A tyrosine stood out from the last helix of the target, offering an aromatic ring and a hydroxyl group amid a stripe of leucines and isoleucines. The target was a DnaA N-terminal domain-containing protein from Bacillaceae, and the starting design was a 64-residue minibinder of two helices joined by a glycine-rich loop.

Target sequence: MKEHHLWGQVKTKLAQKLPGPSFDTWFASTAVTVDEDWLIIECLNEIQCEWLQTTYGGLISETVREVFGRNMRIFVSVHGERQKIEKRLEQRYGAPMTFRQYITRLEQQMDELEKRIDQYARIIDELLASRPIH

Starting binder: MSARARRARAKAESYQRDAYRLLERRSERRRLGGGVDEDEDEELDALLRRMSEAYEEAIEALES

Here is the predicted structure of the unmutated complex.
């Protein structure tokens, strides 16, 4: 598939930017799934995930932009965990839902919460401002 | 403002703080590759419901 070819190119560039042992340890075993503008990198274990997210996060973002030609939202997950999450989400919501759709829903819920709090604050401020003192 | 309105607003703000604390934990867990926590999502829904009810109580008290 097209995304596997592009990830291969990213790994080739990373191998050029890193010492061989670093590349072999942290990147050689990775695979990806692309969901619209999201790139989900799959790792063997949680330690690898943490290192890719923290130590190599900036390098990964830069290299992905160079190869894909656009900014991608990058997530790192242990192999198989995304599928487990998506299965649990389907059971909870009664319909198929990808990890991207779930996180987008959560972000929309946060935005709605902030809007509701702002609305309550405005209503209360208006009521306090319009009332006579005592 | 009335004592009832003051108490209701304080309650709403407490639920709001708890909801934001939970949202921060959820966001940090996902940034570190964590999964879905159904119990946490239910707790958040309950906090938001209680927050809204408390704010509405405060508004009722101010409108009375």
């Amino acid at each position: 598939m097209k995304e596997h070819h592009l990830w291969g190119q990213v790994k080739t560039k990373l191998a050029q930017k890193l010492p061989g042992p670093s590349f072999d340890t942290w990147f050689a075993s990775t695979a990806v799934t692309v969901d619209e503008d999201w790139l989900i990198i799959e790792c063997l274990n949680e330690i690898q995930c943490e290192w890719l997210q923290t130590t190599y996060g900036g390098l990964i973002s830069e290299t992905v932009r160079e190869v894909f030609g656009r900014n991608m939202r990058i997530f790192v997950s242990v192999h198989g965990e995304r599928q487990k999450i998506e299965k649990r989400l389907e059971q909870r919501y009664g319909a198929p839902m990808t990890f991207r759709q779930y996180i987008t829903r959560l972000e929309q819920q946060m935005d709605e919460l902030e809007k509701r709090i702002d609305q309550y604050a405005r209503i209360i401020d208006e009521l306090l401002a319009s009332r006579p003192i005592h | 403002m009335s004592a009832r309105a003051r108490r209701a607003r304080a309650k709403a703000e407490s639920y709001q703080r708890d909801a934001y604390r939970l949202l921060e934990r959820r966001s940090e867990r996902r940034r570190l590759g964590g999964g879905v926590d159904e119990d946490e999502d239910e707790e958040l829904d309950a906090l938001l419901r209680r927050m809204s009810e408390a704010y509405e109580e405060a508004i009722e008290a101010l409108e009375s």

Nothing was tested at the bench: all structures and effects on binding were computed predictions. Each mutant was compared with its parent, the best design up to that point.

## Mutant 1: Tyr20

The change p.Tyr20Lys replaced a ring in the binder's first helix that only grazed the target's Met110, Glu114 and Ile117. The complex was predicted to be about equally stable afterward, and the parent was kept. The lysine brushed the target's Leu113, Glu114 and Ile117 without forming a salt bridge. One marginal contact had apparently been exchanged for another.

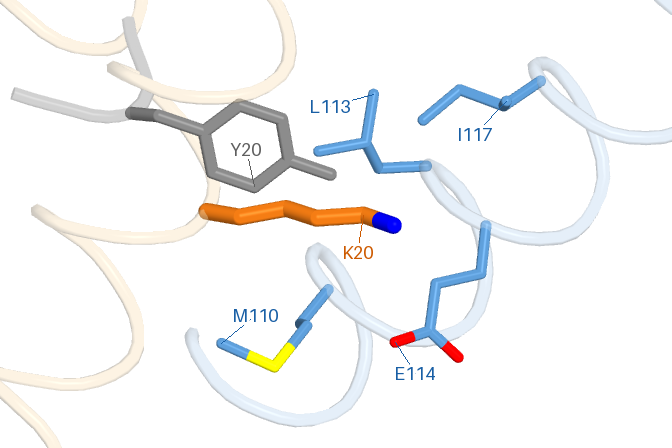
Close-up of p.Tyr20Lys, with the old side chain gray, the new one orange, and the target's Met110, Leu113, Glu114 and Ile117 blue. In every panel, a dashed line is a polar contact in that particular model; only those that persist from model to model count as bonds in the text.

## Mutant 2: Arg31

Near the end of the first helix, Arg31 made a backbone hydrogen bond with the target's Gln53, and p.Arg31Glu reversed its charge. The modelled hold on the target stayed much as it was, so the parent remained. The glutamate found no lasting partner, while the binder's Tyr20 settled against the target's Glu114. The lost bond seemed to matter little in this parent.

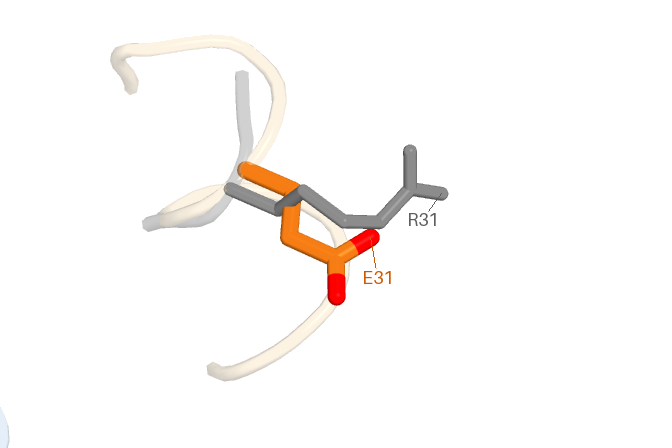
Close-up of p.Arg31Glu, with the old binder laid onto the new pose and no target residue near enough to draw.

## Mutant 3: Met51

Met51, in the binder's second helix, lay against the target's Leu113 and Ile117. Introduced into the parent, p.Met51Tyr produced a large predicted loss in binding and was discarded. The mutant could not be placed reliably, so its contacts were unknown. A flexible methionine can mold itself to aliphatic neighbors, whereas a rigid ring with a polar tip may not have fitted.

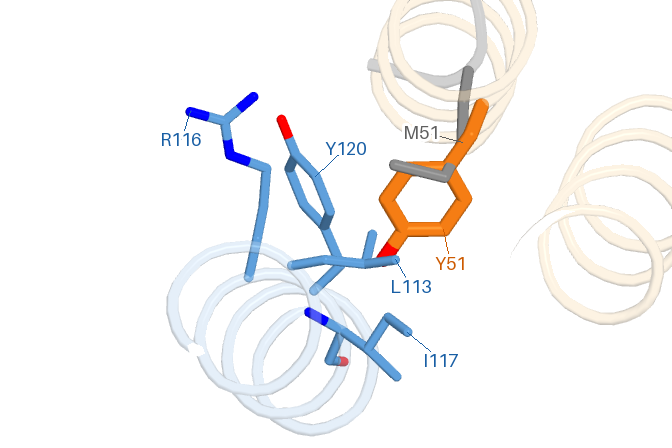
Close-up of p.Met51Tyr with the target's Leu113, Arg116, Ile117 and Tyr120.

## Mutant 4: Leu62

The change p.Leu62Phe enlarged a second-helix residue that nestled among the target's Ile124, Leu127 and Leu128 and made a backbone hydrogen bond with Arg131. It was expected to lower affinity sharply and was dropped. No trustworthy pose emerged. Both side chains are hydrophobic, so the likely problem was shape, with a broad, flat ring occupying space that suited a branched chain.

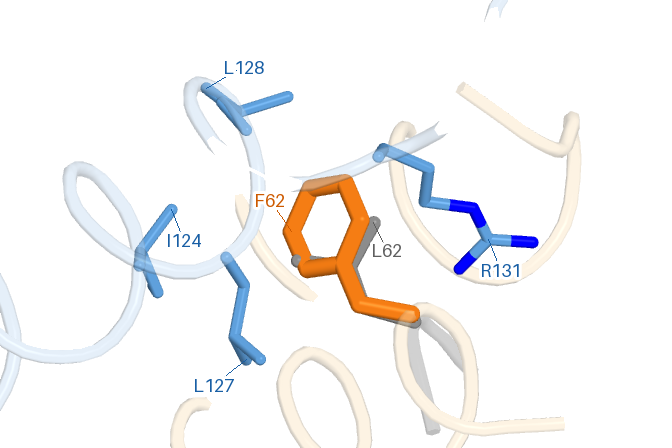
Close-up of p.Leu62Phe with the target's Ile124, Leu127, Leu128 and Arg131.

## Mutant 5: Glu56

Glu56, in the second helix, both leaned on the target's Tyr120 and hydrogen-bonded to it. As a result of p.Glu56Leu, predicted affinity was lost, and the parent stayed. The mutant's position on the target was uncertain. Leucine could offer the ring a greasy surface but nothing to the hydroxyl, which suggested that the polar contact mattered.

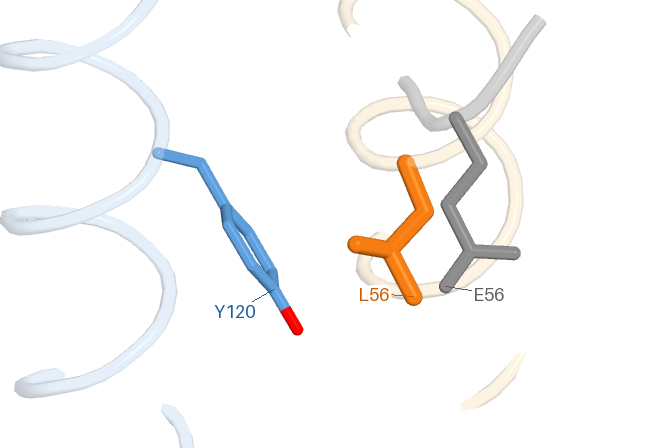
Close-up of p.Glu56Leu with the target's Tyr120.

## Mutant 6: Arg9

The change p.Arg9Ser shortened a first-helix residue that just reached the target's Ile124, Asp125 and Leu128. By the prediction, it probably left the binder binding far less tightly, and it was rejected. There was no dependable pose, and such faint original contacts did not explain so large an effect. Arginine may have supplied attraction to Asp125, or serine, a poorer helix former, may have weakened the helix.

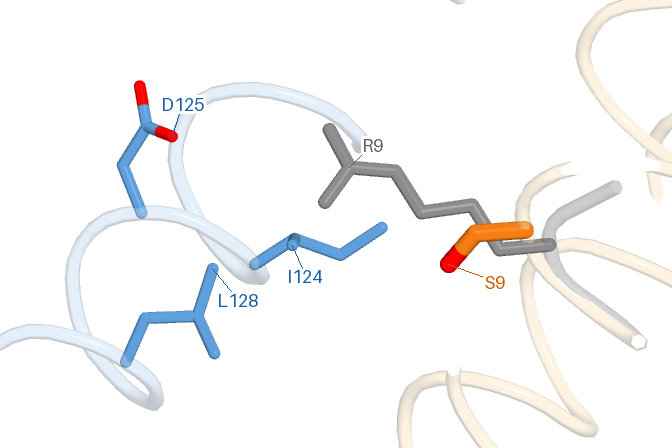
Close-up of p.Arg9Ser with the target's Ile124, Asp125 and Leu128.

## Mutant 7: Ser64

The binder's last residue, Ser64, skimmed the target's Arg131. Following p.Ser64Glu, the modelled complex was about as stable as before, and the parent was retained. The glutamate made no persistent contact despite the nearby positive charge. Chain ends tend to fray, which may have kept a salt bridge from forming.

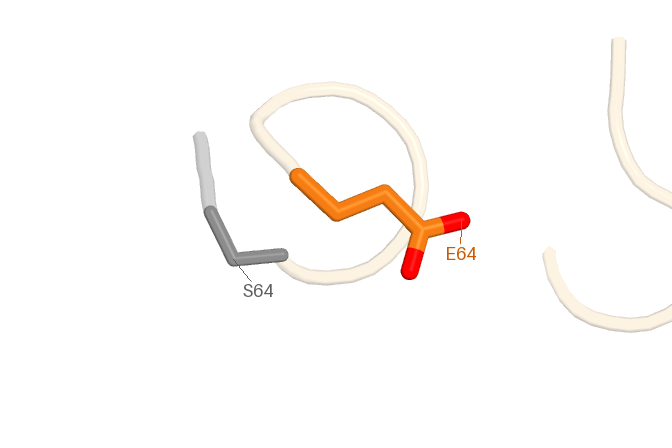
Close-up of p.Ser64Glu, with no target residue near enough to draw.

## Mutant 8: Glu56

The change p.Glu56Asp trimmed one methylene from the acid that rested on and hydrogen-bonded to the target's Tyr120. It left the predicted hold essentially as it was and was not adopted. Aspartate gave up the packing but kept the hydrogen bond, and the binder's Ser52 added a backbone bond to the same tyrosine. Set beside the leucine mutant, this implied that accepting a hydrogen bond mattered more here than covering the ring.

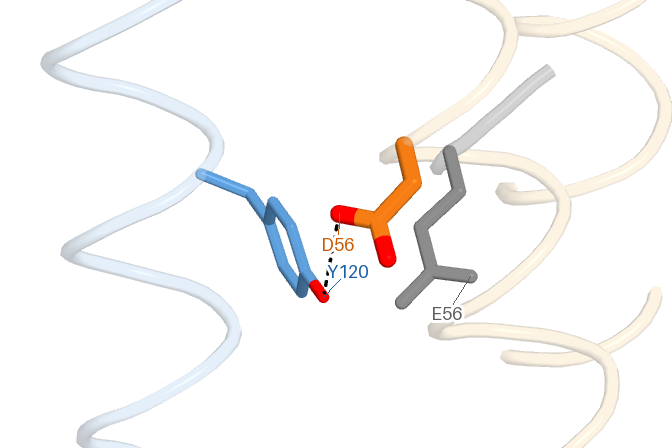
Close-up of p.Glu56Asp with the target's Tyr120.

## Mutant 9: Arg31, Leu32, Glu38 and Glu56

This mutant combined p.Arg31Phe, p.Leu32Asp, p.Glu38His and p.Glu56Phe. In the parent, Arg31 had a backbone bond with the target's Gln53, Leu32 grazed Gln53, Glu38 grazed Arg92, and Glu56 bonded to and lay against Tyr120. Together the changes produced a large predicted loss in binding, and none was kept. No reliable pose was found. Removing the hydrogen-bond acceptor at position 56 was one plausible cause, but no single change could be blamed.

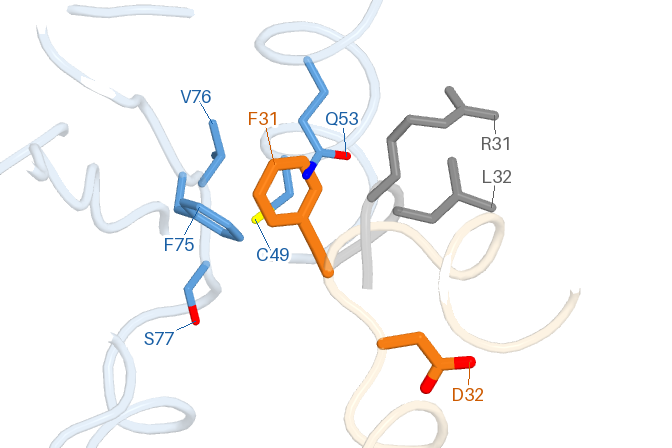
Close-up of p.Arg31Phe and p.Leu32Asp, with the mutant laid onto the parent's pose beside the target's Cys49, Gln53, Phe75, Val76 and Ser77.

## Mutant 10: Leu32

At the end of the first helix, p.Leu32His replaced a side chain in glancing contact with the target's Gln53. It was expected to leave affinity intact, and the parent stood. Histidine touched Gln53 just as lightly, suggesting that this position did not depend on a hydrophobic side chain.

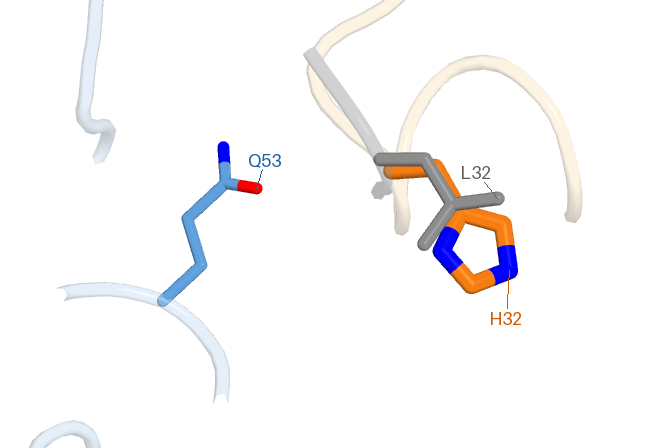
Close-up of p.Leu32His with the target's Gln53.

## Mutant 11: Glu38

Glu38, early in the second helix, made only passing contact with the target's Arg92. With p.Glu38Ile, predicted affinity was gained, and this mutant became the parent. Isoleucine pressed against the target's Arg88 and Leu89. The binder's Glu42 now formed a salt bridge with Arg92, and its Asp41 met Leu106. The gain plausibly came from covering leucine and the hydrocarbon stem of an arginine while another acid paired with the nearby charge.

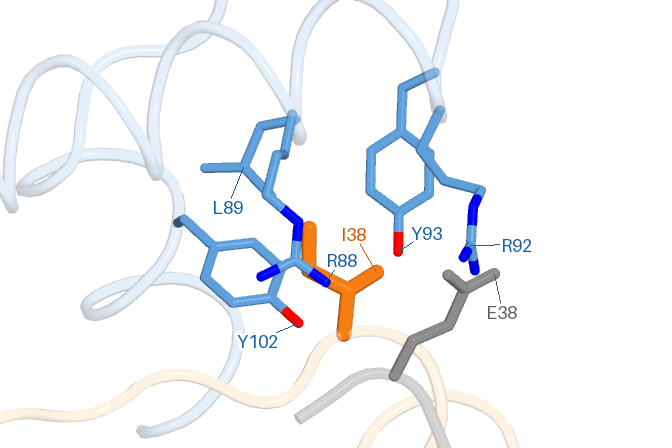
Close-up of p.Glu38Ile with the target's Arg88, Leu89, Arg92, Tyr93 and Tyr102.

## Mutant 12: Gly33

The change p.Gly33Gln added a side chain to a loop residue that skirted the target's Gln53 and Val76. The modelled binder probably bound less tightly, so glycine was retained. Glutamine found no stable partner, and although some contacts appeared elsewhere, the binder's Asp41 left the target's Leu106 and its Ile59 left Ile124. The turn may have needed backbone angles that glycine adopts most easily.

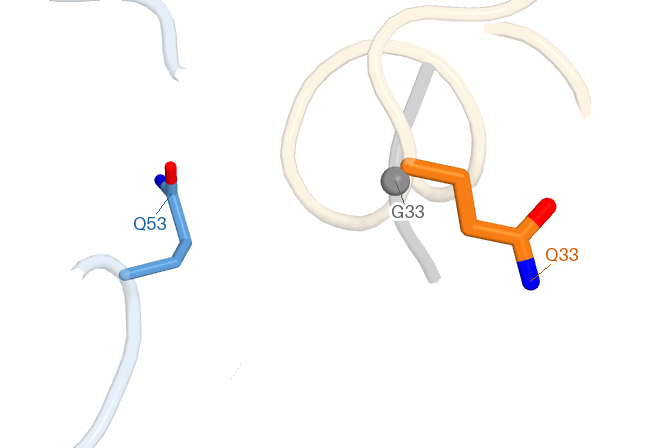
Close-up of p.Gly33Gln with the target's Gln53.

## Mutant 13: Gly35

Further along the loop, Gly35 had no consistent contact with the target. Following p.Gly35Pro, the complex was predicted to be more stable, and the change was carried forward. Proline lay against the target's Glu46, and the binder's Ile38 reached Tyr102, though some packing elsewhere lapsed, including that of the binder's Leu48 with Leu113. Proline restricts the backbone, so it may have lowered the cost of ordering the loop while adding contact surface.

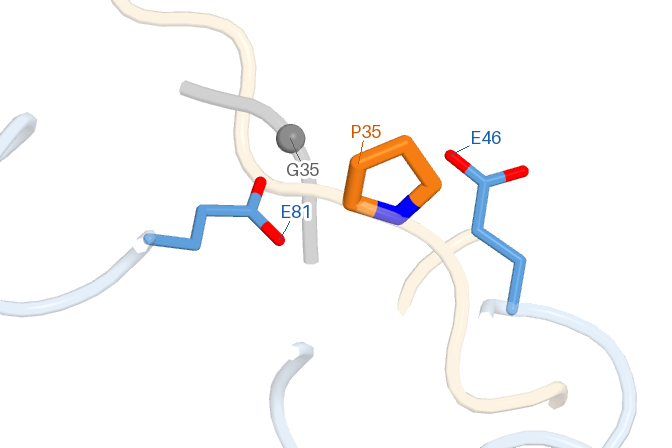
Close-up of p.Gly35Pro with the target's Glu46 and Glu81.

## Mutant 14: Leu32

The change p.Leu32Gly removed a side chain that now brushed the target's Glu50, Gln53 and Thr54. The computed hold was about as it had been, and the parent was kept. Glycine stayed in light contact with the same residues, another sign that the leucine contributed little.

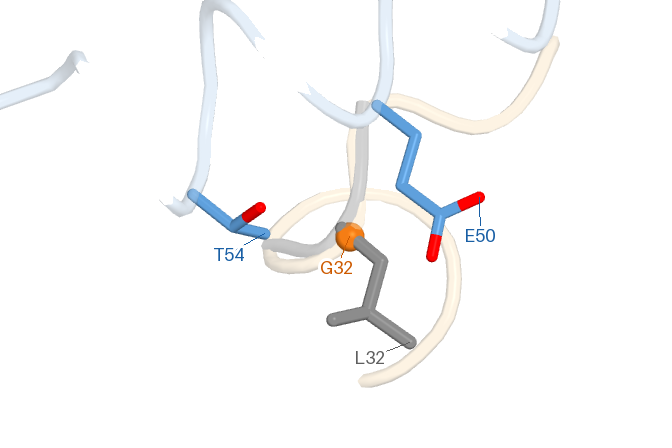
Close-up of p.Leu32Gly with the target's Glu50 and Thr54.

## Mutant 15: Gly34

Gly34, in the loop, lacked any regular target partner. Introduced into the parent, p.Gly34Ser produced a predicted gain in binding, giving a new parent. Serine sat against the target's Glu81. The binder's Arg30 gained a backbone hydrogen bond with Gln53, although it also approached the like-charged Arg73, and its Tyr20 lost packing with Met110, Leu113 and Glu114. A small side chain may have helped seat the loop, but the wider shifts left the cause uncertain.

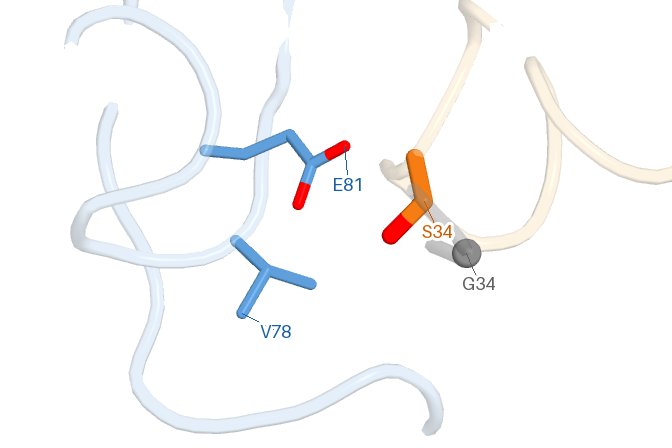
Close-up of p.Gly34Ser, with the old binder laid onto the new pose beside the target's Val78 and Glu81.

## Mutant 16: Leu32

In this parent Leu32 rested against the target's Glu46. The change p.Leu32Asp was expected to lower affinity greatly and was discarded. Aspartate made a backbone hydrogen bond with the target's Gln53, but the binder's Arg30 lost its own bond there, and its Arg31 lost packing and a salt bridge with Glu50. Since histidine and glycine had been tolerated in earlier parents, the likely trouble was placing a negative charge near the target's Glu46 and Glu50.

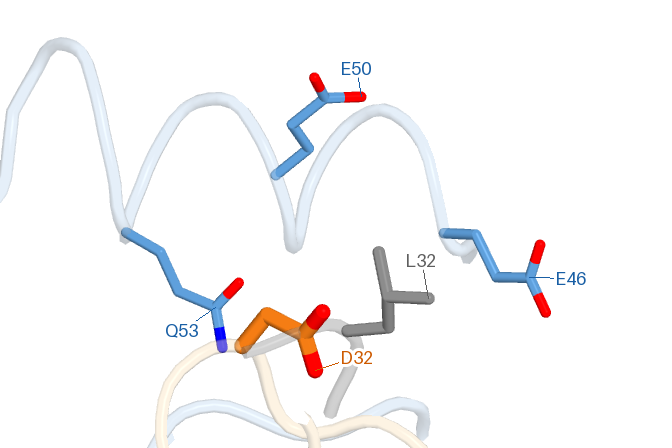
Close-up of p.Leu32Asp with the target's Glu46, Glu50 and Gln53.

## Mutant 17: Leu23, Leu32, Asp45 and Glu63

This mutant joined p.Leu23Ile and p.Leu32Gly in the first helix with p.Asp45Leu and p.Glu63Arg in the second. Beforehand, Leu23 lay against the target's Met110, Leu32 against Glu46 and Glu63 against Leu127, while Asp45 hydrogen-bonded to Gln109. As a result of the combination, predicted affinity was gained, and all four changes were kept.

Leu45 fitted against the target's Leu106, Gln109 and Met110, and Arg63 preserved the contact with Leu127. Ile23 merely grazed Glu114, and Gly32 skimmed Glu46, Cys49 and Val78. Elsewhere, the binder's Arg31 formed a main-chain hydrogen bond with Glu50, Val36 reached Phe99 and Leu44 reached Met110, while several first-helix contacts faded. Exchanging an acid for leucine beside a hydrophobic patch was an appealing explanation, but no mutant isolated it.

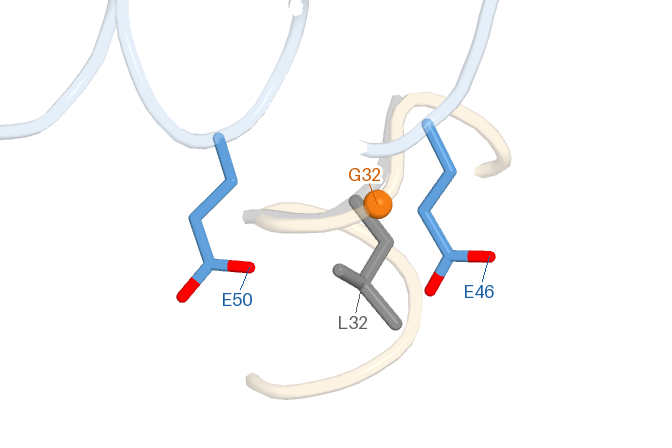
Close-up of p.Leu32Gly with the target's Glu46 and Glu50.

## What this target wanted

Mutant 17 was the best design overall, with a confidently modelled interface and far better predicted binding than the start. It carried p.Leu23Ile, p.Leu32Gly, p.Gly34Ser, p.Gly35Pro, p.Glu38Ile, p.Asp45Leu and p.Glu63Arg.

Final binder: MSARARRARAKAESYQRDAYRLIERRSERRRGGSPVDIDEDEELLALLRRMSEAYEEAIEALRS

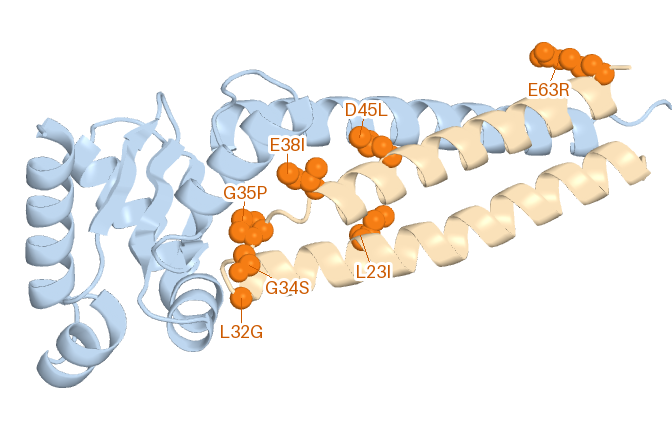
The whole final complex, with the target pale blue, the binder pale orange, and side chains that differ from the start as orange spheres.

The predictions favored a hydrophobic face on the binder's second helix, following the target's stripe from Leu106 to Leu128. The binder's Leu44, Leu45, Leu48 and Met51 covered the stretch from Leu106 to Ile117, and its Tyr55, Ile59 and Leu62 covered the rest. At position 38, isoleucine was favored over glutamate beside the target's Arg88 and Leu89.

Polar groups were favored where they had partners. The binder's Asp41 bonded to the target's Tyr102, and its Glu42 to Arg92 and Tyr93. Either acid suited position 56 beside Tyr120, although the final model showed only packing there.

In the loop, the predictions favored Gly33, whose backbone ultimately paired with the target's Val78, followed by a small serine against Glu81 and a proline against Phe99. The binder's Val36 sat among the target's Ile85, Phe99, Tyr102 and Ile103. Binder positions 20, 31 and 64 tolerated the single changes tried. The predictions argued against aromatic replacements at 51 and 62, leucine at 56, serine in place of Arg9, glutamine at 33, and an acid at 32 facing the target's glutamates.